The target is a plasmid stabilization protein from Pseudomonadota, possibly a single domain of it: MPSYRIEIAKQAQKQLRRLPVRVQENIAEKIAILGINPVNPGLDIKRLVNNPLGEFRLRVGNYRVIFNRDDTIRIIQIILIGHRKLIYK

The starting binder was this nanobody: QLQLVESGGGLVQAGGSLRLSCTASGSYSVMGWFRQGPGKEREFVAYITASGDSTYYADSVKGRFTISRDNAKNTLYLQMNSLKSEDTAVYYCAAYNIFGKDPQVWGKGTRVTVSS

The predicted pose of the binder on its target:
Amino acid sequence: MPSYRIEIAKQAQKQLRRLPVRVQENIAEKIAILGINPVNPGLDIKRLVNNPLGEFRLRVGNYRVIFNRDDTIRIIQIILIGHRKLIYK
Amino acid sequence: QLQLVESGGGLVQAGGSLRLSCTASGSYSVMGWFRQGPGKEREFVAYITASGDSTYYADSVKGRFTISRDNAKNTLYLQMNSLKSEDTAVYYCAAYNIFGKDPQVWGKGTRVTVSS
Repeated sequence: MPSYRIEIAKQAQKQLRRLPVRVQENIAEKIAILGINPVNPGLDIKRLVNNPLGEFRLRVGNYRVIFNRDDTIRIIQIILIGHRKLIYK
Repeated sequence: QLQLVESGGGLVQAGGSLRLSCTASGSYSVMGWFRQGPGKEREFVAYITASGDSTYYADSVKGRFTISRDNAKNTLYLQMNSLKSEDTAVYYCAAYNIFGKDPQVWGKGTRVTVSS
């Protein structure tokens, strides 16, 4: 299984930095695993249909990571990171 | 900047064992091993989280390879037992830190050749 490059939008970086340190560490770990193997069964991923935020959602506890995935060039773009109650507005 | 140095590759007979090492010069969330055999794409072998709480192995190496860490030396290991000819590859250490300038970093690789 080939790995993916991880690109993180500046907005997502800022959102992540505002979270408690333990939550930052947990989310960072799951994003790393996503790049190693995006089909890893330990990842809670759902496809978002017709959603302007992005293509996929990764759940990490009460937090959500919105990302796009390009399988042709093997890039994962992290778009938004936030609490489940706030990220969908 | 995170840097990775692999070592421990070499020539080994089938059924034998080899231990690879990778020393990291920085912080990471996950480290792991990948390999690239002749004429093949680079493929995942195993990873371990920085906490050491989680390891994961590709099906092709499960039960034969063991990934581990030494936190004091900031060093990742891959113990490879019961080696087969299909394990012949260049093995790459990788580290992931999404807070870094480059979220993922690769070593130069170390060659493992398994002879029959």

The site lay along a helical face of the target, including Leu16, Ala28, Glu29, Ala32 and Ile36, beside a strand carrying Ile6 and Ile8. The nanobody met it with its long third binding loop, notably Tyr96, Ile98 and Phe99, while its Phe44 and Tyr47 rested on target Ile36.

All the structures and binding effects we will discuss were calculated, and none was measured. Numbering runs sequentially along each chain rather than by an antibody scheme, and residues belong to the nanobody unless identified as the target's. Each mutant was made from the best design so far, the parent sequence, and compared with it.

## Mutant 1

Ser29 to Lys, Ile98 to Tyr, Phe99 to Tyr and Gln104 to Asp gave a far poorer predicted binder, which could not be placed reliably on the target. Ile98 and Phe99 had covered a largely hydrophobic patch around target Leu16 and Ala28. Tyrosines may have been too bulky or polar there, though no substitution was tested alone.

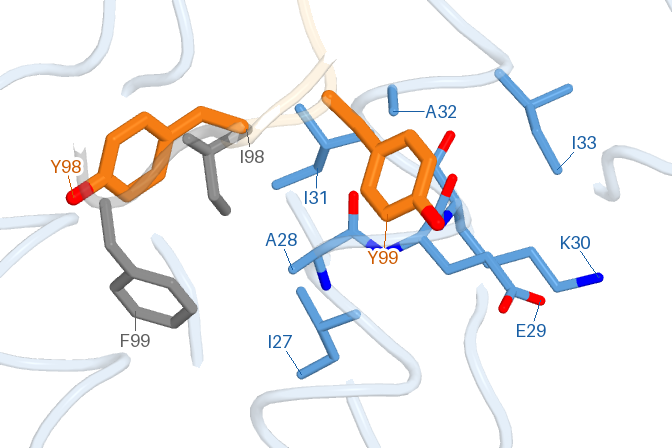
Ile98 to Tyr and Phe99 to Tyr are overlaid on the parent's pose near target Ala28 and Ile31, with old side chains gray, new ones orange and target residues blue. Each close-up shows one of several predicted models, with close polar atoms joined by dashes; the discussion ignores those that don't recur across predictions.

## Mutant 2

Ser29 to Gly with Gln104 to Leu was expected to hurt. Ser29 had only grazed the target, but Gln104 had hydrogen-bonded to the backbone of target Tyr4 and Ile6. Leucine's side chain cannot form those bonds and found no lasting contact, a likely source of the loss.

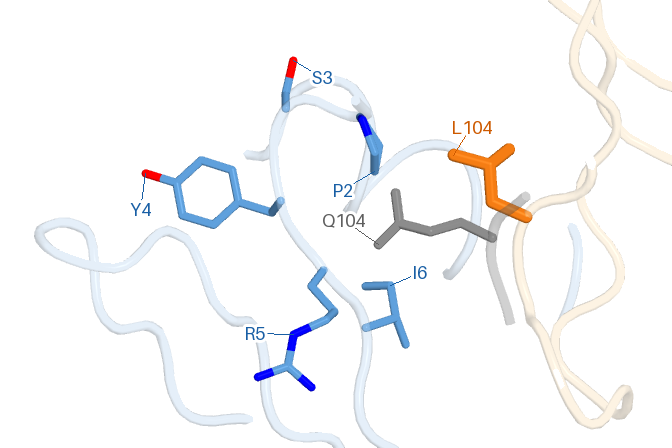
Gln104 to Leu is shown beside target Tyr4 and Ile6.

## Mutant 3

Tyr47 to Phe, Ser51 to Lys, Ile98 to Glu and Phe99 to Gln were predicted to destabilize the complex severely. No dependable binding arrangement emerged. Putting a charge and an amide where Ile98 and Phe99 had covered target Leu16 and its hydrophobic neighbors was plausibly costly.

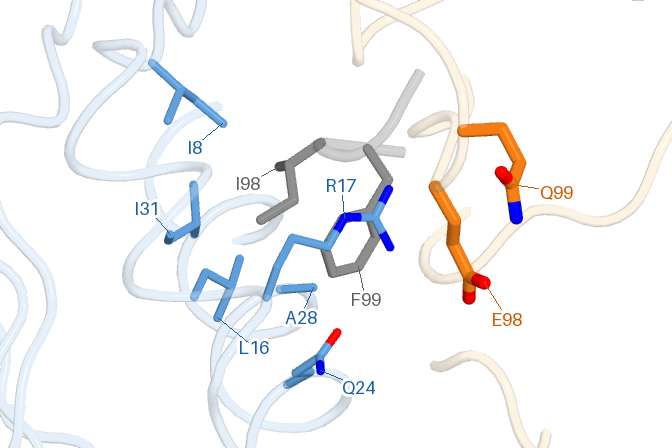
Ile98 to Glu and Phe99 to Gln are overlaid on the parent's pose near target Ile8, Leu16 and Ala28.

## Mutant 4

With Val30 to Ile and Tyr47 to Phe, the modelled interaction got weaker. Both new side chains still lay against the helix, but removing the tyrosine hydroxyl removed a hydrogen bond to target Asn40. Phe44 also lost its backbone bond to target Met1.

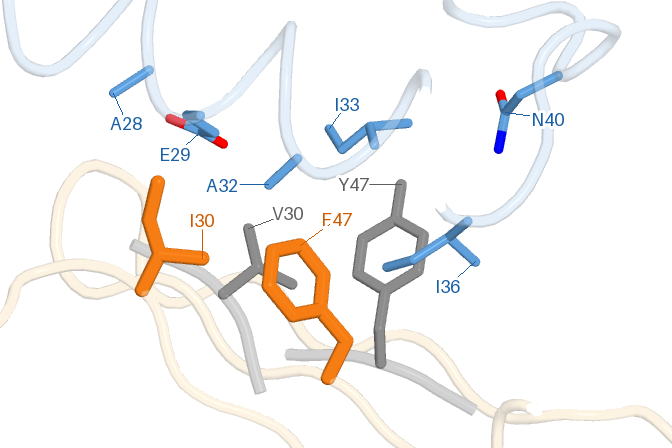
Val30 to Ile and Tyr47 to Phe appear with target Ala32, Ile36 and Asn40.

## Mutant 5

Ser54 to Arg and Tyr96 to Phe made a better predicted binder, which became the parent sequence. Arg54 formed a salt bridge with target Glu29, where serine had made no steady contact. Phe96 left target Ile36 and settled against target Ile6, Ala28, Ile31 and Ala32, a nonpolar setting that probably suited a ring without a hydroxyl. Either substitution could have supplied the gain.

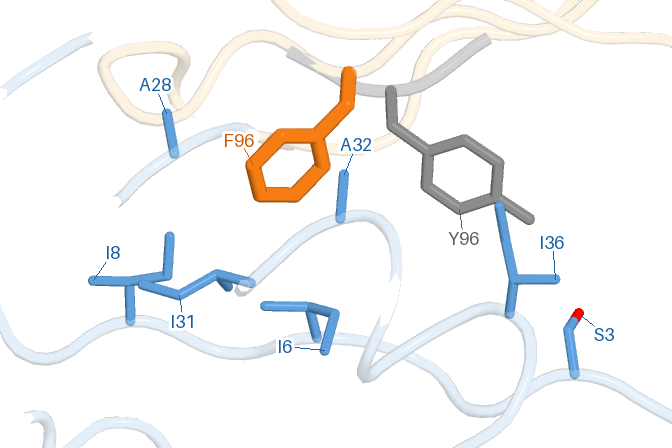
Tyr96 to Phe is shown among target Ile6, Ala28, Ile31 and Ala32.

## Mutant 6

Phe96 to Gly, Phe99 to Leu, Gly100 to Arg and Pro103 to Gly were expected to hurt greatly. The glycines gave up packing around target Ile6, Leu99 reached only target Ala28, and Arg100 found no partner. The nanobody shifted and lost the Arg54 salt bridge, suggesting that the lost side chains had held it in position.

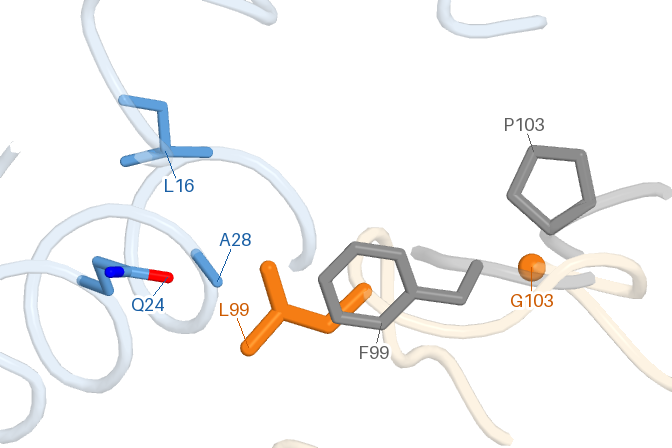
Phe99 to Leu and Pro103 to Gly appear near target Leu16, Gln24 and Ala28, with the parent overlaid on the new pose.

## Mutant 7

Thr49 to Ser and Gly100 to Ser were predicted to stabilize the complex, and both were kept. The smaller Ser49 drew back from target Glu29. Position 100 went from brushing target Gln13 to making a backbone hydrogen bond with it, perhaps the more useful change.

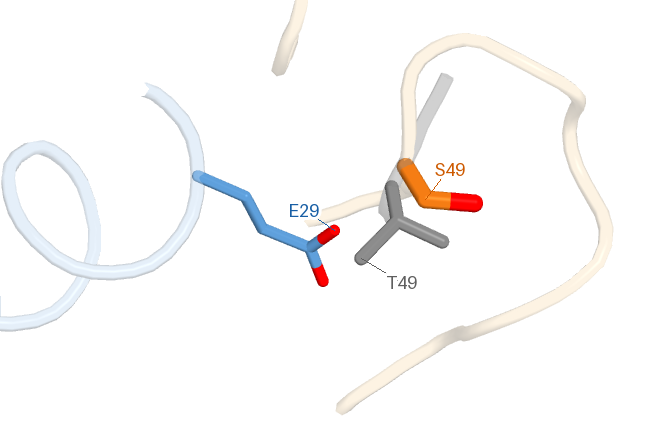
Thr49 to Ser is shown beside target Glu29.

## Mutant 8

Val30 to Ile with Pro103 to Asn weakened the modelled interaction. Ile30 added contact with target Ala28, while Asn103 traded proline's packing on target Ile6 and Ile8 for a hydrogen bond to that strand's backbone. Arg54 and Tyr56 gained hydrogen bonds, but these may not have repaid the loss of the Ser100 bond and of Glu41's salt bridge to target Arg74.

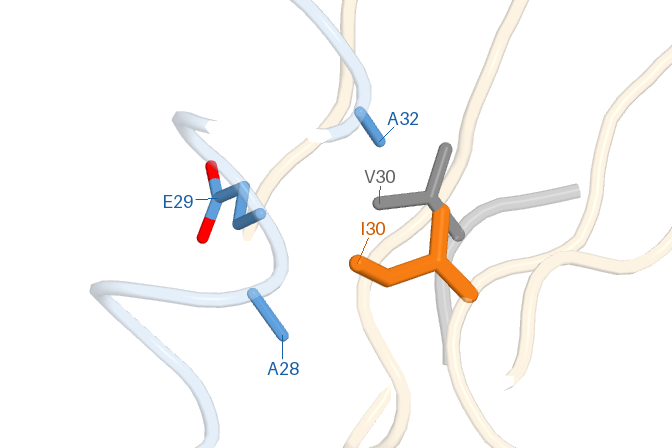
Val30 to Ile appears against target Ala28, Glu29 and Ala32.

## Mutant 9

Ser29 to Asn, Met31 to Ala, Ala50 to Gly and Pro103 to Asn were expected to help, and all four were carried forward. Asn29 newly reached target Ala28, Asn103 again bonded to the backbone of target Ile6, and Tyr56 gained packing and a hydrogen bond with target Glu29. Positions 31 and 50 had no steady contact before or after, so any contribution was presumably indirect.

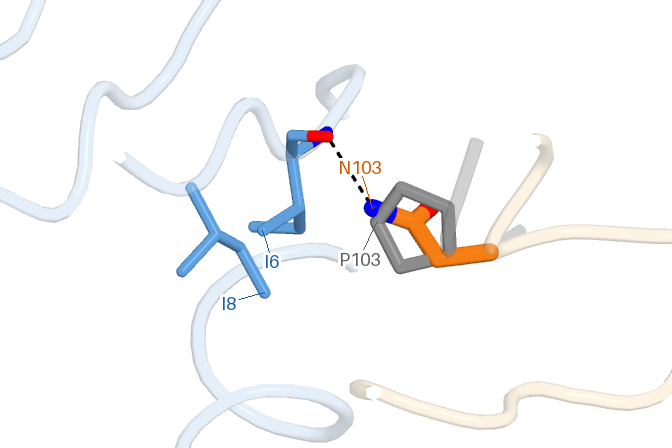
Pro103 to Asn is shown beside target Ile6 and Ile8.

## Mutant 10

After Asn29 to Arg and Phe99 to Val, the modelled interaction got much weaker. Arg29 gained a salt bridge with target Glu25. However, phenylalanine had spanned target Leu16, Arg17 and Gln24, and valine reached only the arginine. The new charge pair apparently could not replace that broad coverage.

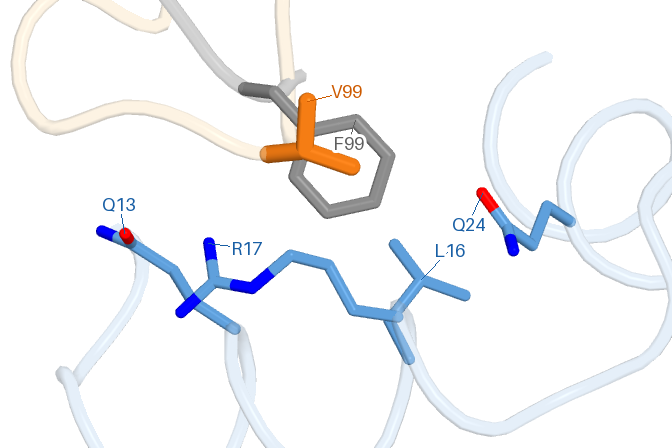
Phe99 to Val appears with target Leu16, Arg17 and Gln24.

## Mutant 11

Two reversions, Phe96 to Tyr and Asn103 to Pro, produced a much poorer predicted binder. Tyr96 kept target Ala32 but lost target Ile6 and Ile31, consistent with a hydroxyl being unwelcome between them. Proline could not maintain asparagine's hydrogen bond to the strand, and Tyr56 let go of target Glu29.

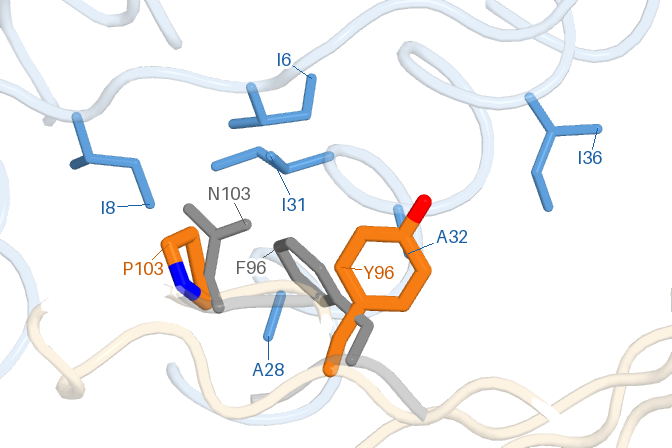
Phe96 to Tyr and Asn103 to Pro are shown near target Ile6, Ile31 and Ala32.

## Mutant 12

Val30 to Tyr and Ile98 to Phe were predicted to destabilize the complex greatly. Tyr30 left target Glu29 for target Ala28 and Ala32, while Phe98 exchanged target Leu16 for target Ile31. Despite new hydrogen bonds from the loop, Asn29 and Tyr56 lost helix contacts, so the larger rings may have disturbed the fit.

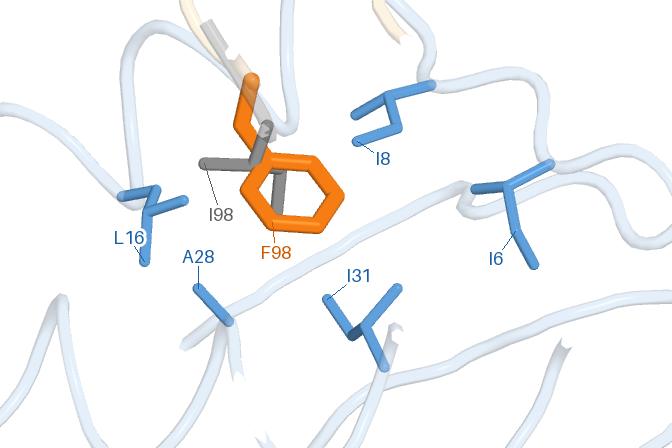
Ile98 to Phe appears among target Ile8, Leu16, Ala28 and Ile31.

## Mutant 13

Tyr56 to Leu with Phe99 to Thr was expected to hurt badly. Leu56 lost tyrosine's hydrogen bond to target Glu29 and its packing along the helix. Thr99 merely grazed target Gln24, leaving target Leu16 and Arg17 behind. Both positions seemed to need the reach of a ring.

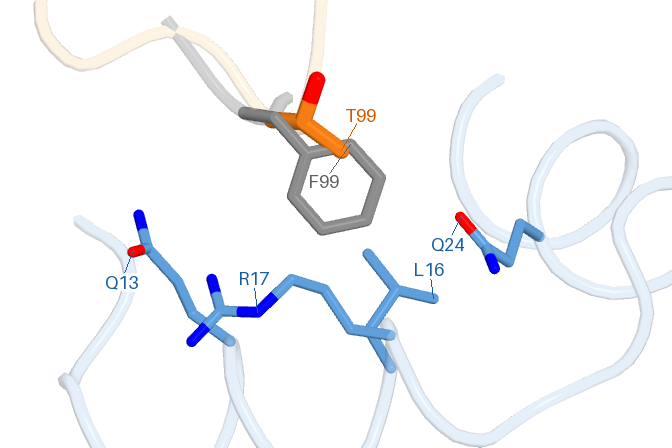
Phe99 to Thr is shown with target Leu16, Arg17 and Gln24.

## Mutant 14

Val30 to Leu and Ala31 to Met yielded a poorer predicted binder. Leu30 added contact with target Ala32, and Met31, like alanine, made no steady contact. Tyr56 lost its packing against target Glu29, but otherwise the contacts explained little.

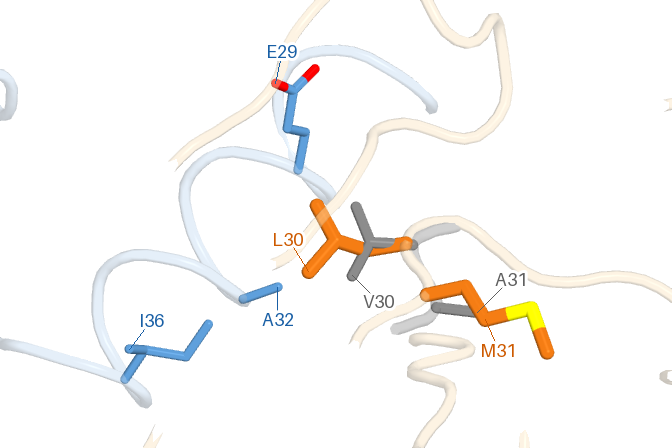
Val30 to Leu and Ala31 to Met appear with target Glu29, Ala32 and Ile36.

## Mutant 15

Pairing Val30 to Ile with Asn103 to Pro made the modelled interaction weaker. Ile30 added target Ala32, and proline again lay against target Ile6 and Ile8. Losing asparagine's hydrogen bond may have mattered, but Ser100 and Gln104 gained bonds, leaving the cause unclear.

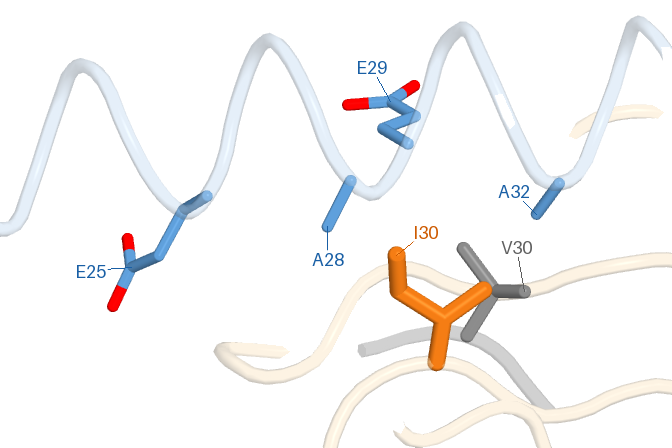
Val30 to Ile is shown near target Glu29 and Ala32.

## Mutant 16

Arg54 to Gln and Ile98 to Val left predicted binding essentially unchanged, and the parent sequence stayed. Val98 preserved isoleucine's contacts. Gln54 lost the salt bridge and a hydrogen bond to target Asn26 but still rested on target Glu29, suggesting that the charge was dispensable.

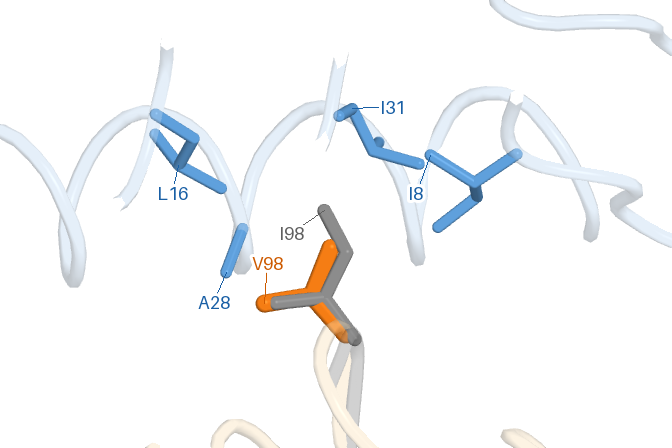
Ile98 to Val appears among target Ile8, Leu16 and Ala28.

## Mutant 17

Asn29 to Ser and Arg54 to Ser were predicted to destabilize the complex sharply. Ser29 lost target Ala28, Ser54 scarcely reached target Glu29, and Tyr56 came away from target Glu29 and Ile33. Set beside the glutamine result, this hinted that length mattered at position 54, although position 29 could share the blame.

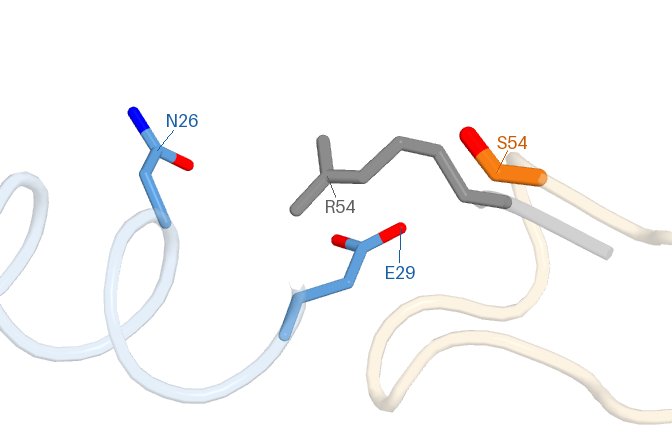
Arg54 to Ser is shown beside target Asn26 and Glu29.

## Mutant 18

With Val30 to Ile and Asn97 to Gln, the modelled interaction got stronger, and both entered the parent sequence. Ile30 only brushed the helix where valine had packed on target Glu29, and neither residue at 97 held a target contact. Phe99 gained contact with target Gln13 as Ile98 lost its backbone bond there. These contacts did not explain the gain, and Ile30 had previously appeared only in poorer predicted binders.

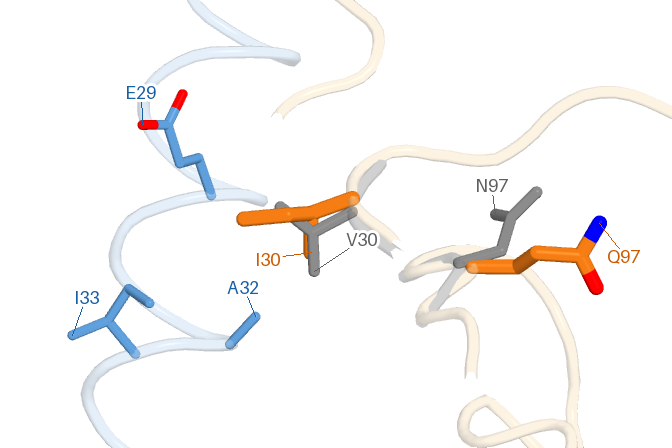
Val30 to Ile and Asn97 to Gln appear with target Glu29, Ala32 and Ile33.

## Mutant 19

Tyr47 to Met and Tyr56 to Asn made a far poorer predicted binder. Position 47 moved from target Ile36 to target Ile33. Asn56 kept neither tyrosine's packing nor its hydrogen bond to target Glu29, probably because it was too short.

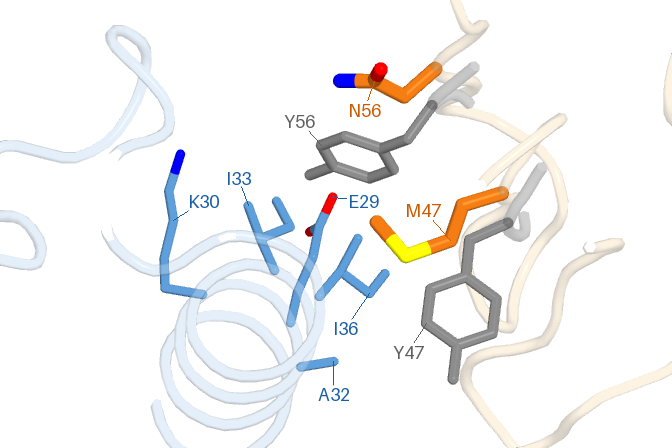
Tyr47 to Met and Tyr56 to Asn are shown near target Glu29, Ile33 and Ile36.

## The overall picture

The best design was mutant 18, a far better predicted binder than the starting nanobody, with a confidently modelled interface: QLQLVESGGGLVQAGGSLRLSCTASGSYNIAGWFRQGPGKEREFVAYISGSGDRTYYADSVKGRFTISRDNAKNTLYLQMNSLKSEDTAVYYCAAFQIFSKDNQVWGKGTRVTVSS

It carried Ser29 to Asn, Val30 to Ile, Met31 to Ala, Thr49 to Ser, Ala50 to Gly, Ser54 to Arg, Tyr96 to Phe, Asn97 to Gln, Gly100 to Ser and Pro103 to Asn.

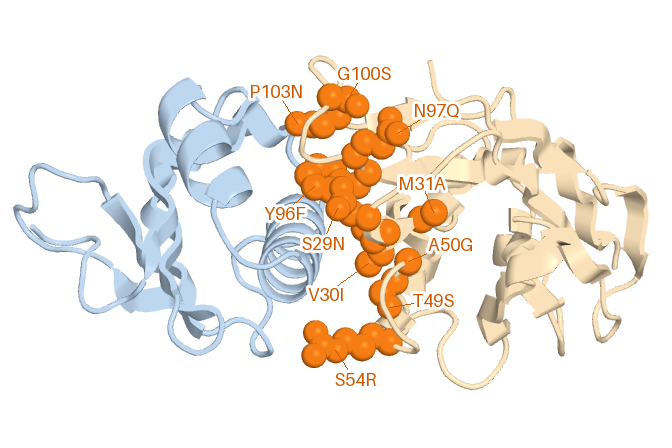
The whole final complex shows the target in pale blue and the binder in pale orange, with side chains that differ from the start as orange spheres.

So what did this target want? Substitutions always came in groups, so each preference is an inference. The predictions favored a hydrophobic loop: phenylalanine at 96 against target Ile6, Ile31 and Ala32, isoleucine or valine at 98 against target Ile8, Leu16 and Ala28, and phenylalanine at 99 across target Gln13, Leu16, Arg17 and Gln24.

Around target Glu29, they favored tyrosine at 56 and a long polar side chain, arginine or glutamine, at 54. At the edges, the best design placed Asn29 on target Ala28, bonded Asn103 to the backbone of target Ile6, kept Phe44 and Tyr47 on target Ile36, and paired Glu41 with target Arg74.

The predictions went against mutants with tyrosine or glycine at 96, an aromatic or acidic residue at 98, a smaller or more polar one at 99, or no ring at 56. Extra bulk at 30 usually accompanied weaker predicted binding, and isoleucine there was favored only alongside Gln97.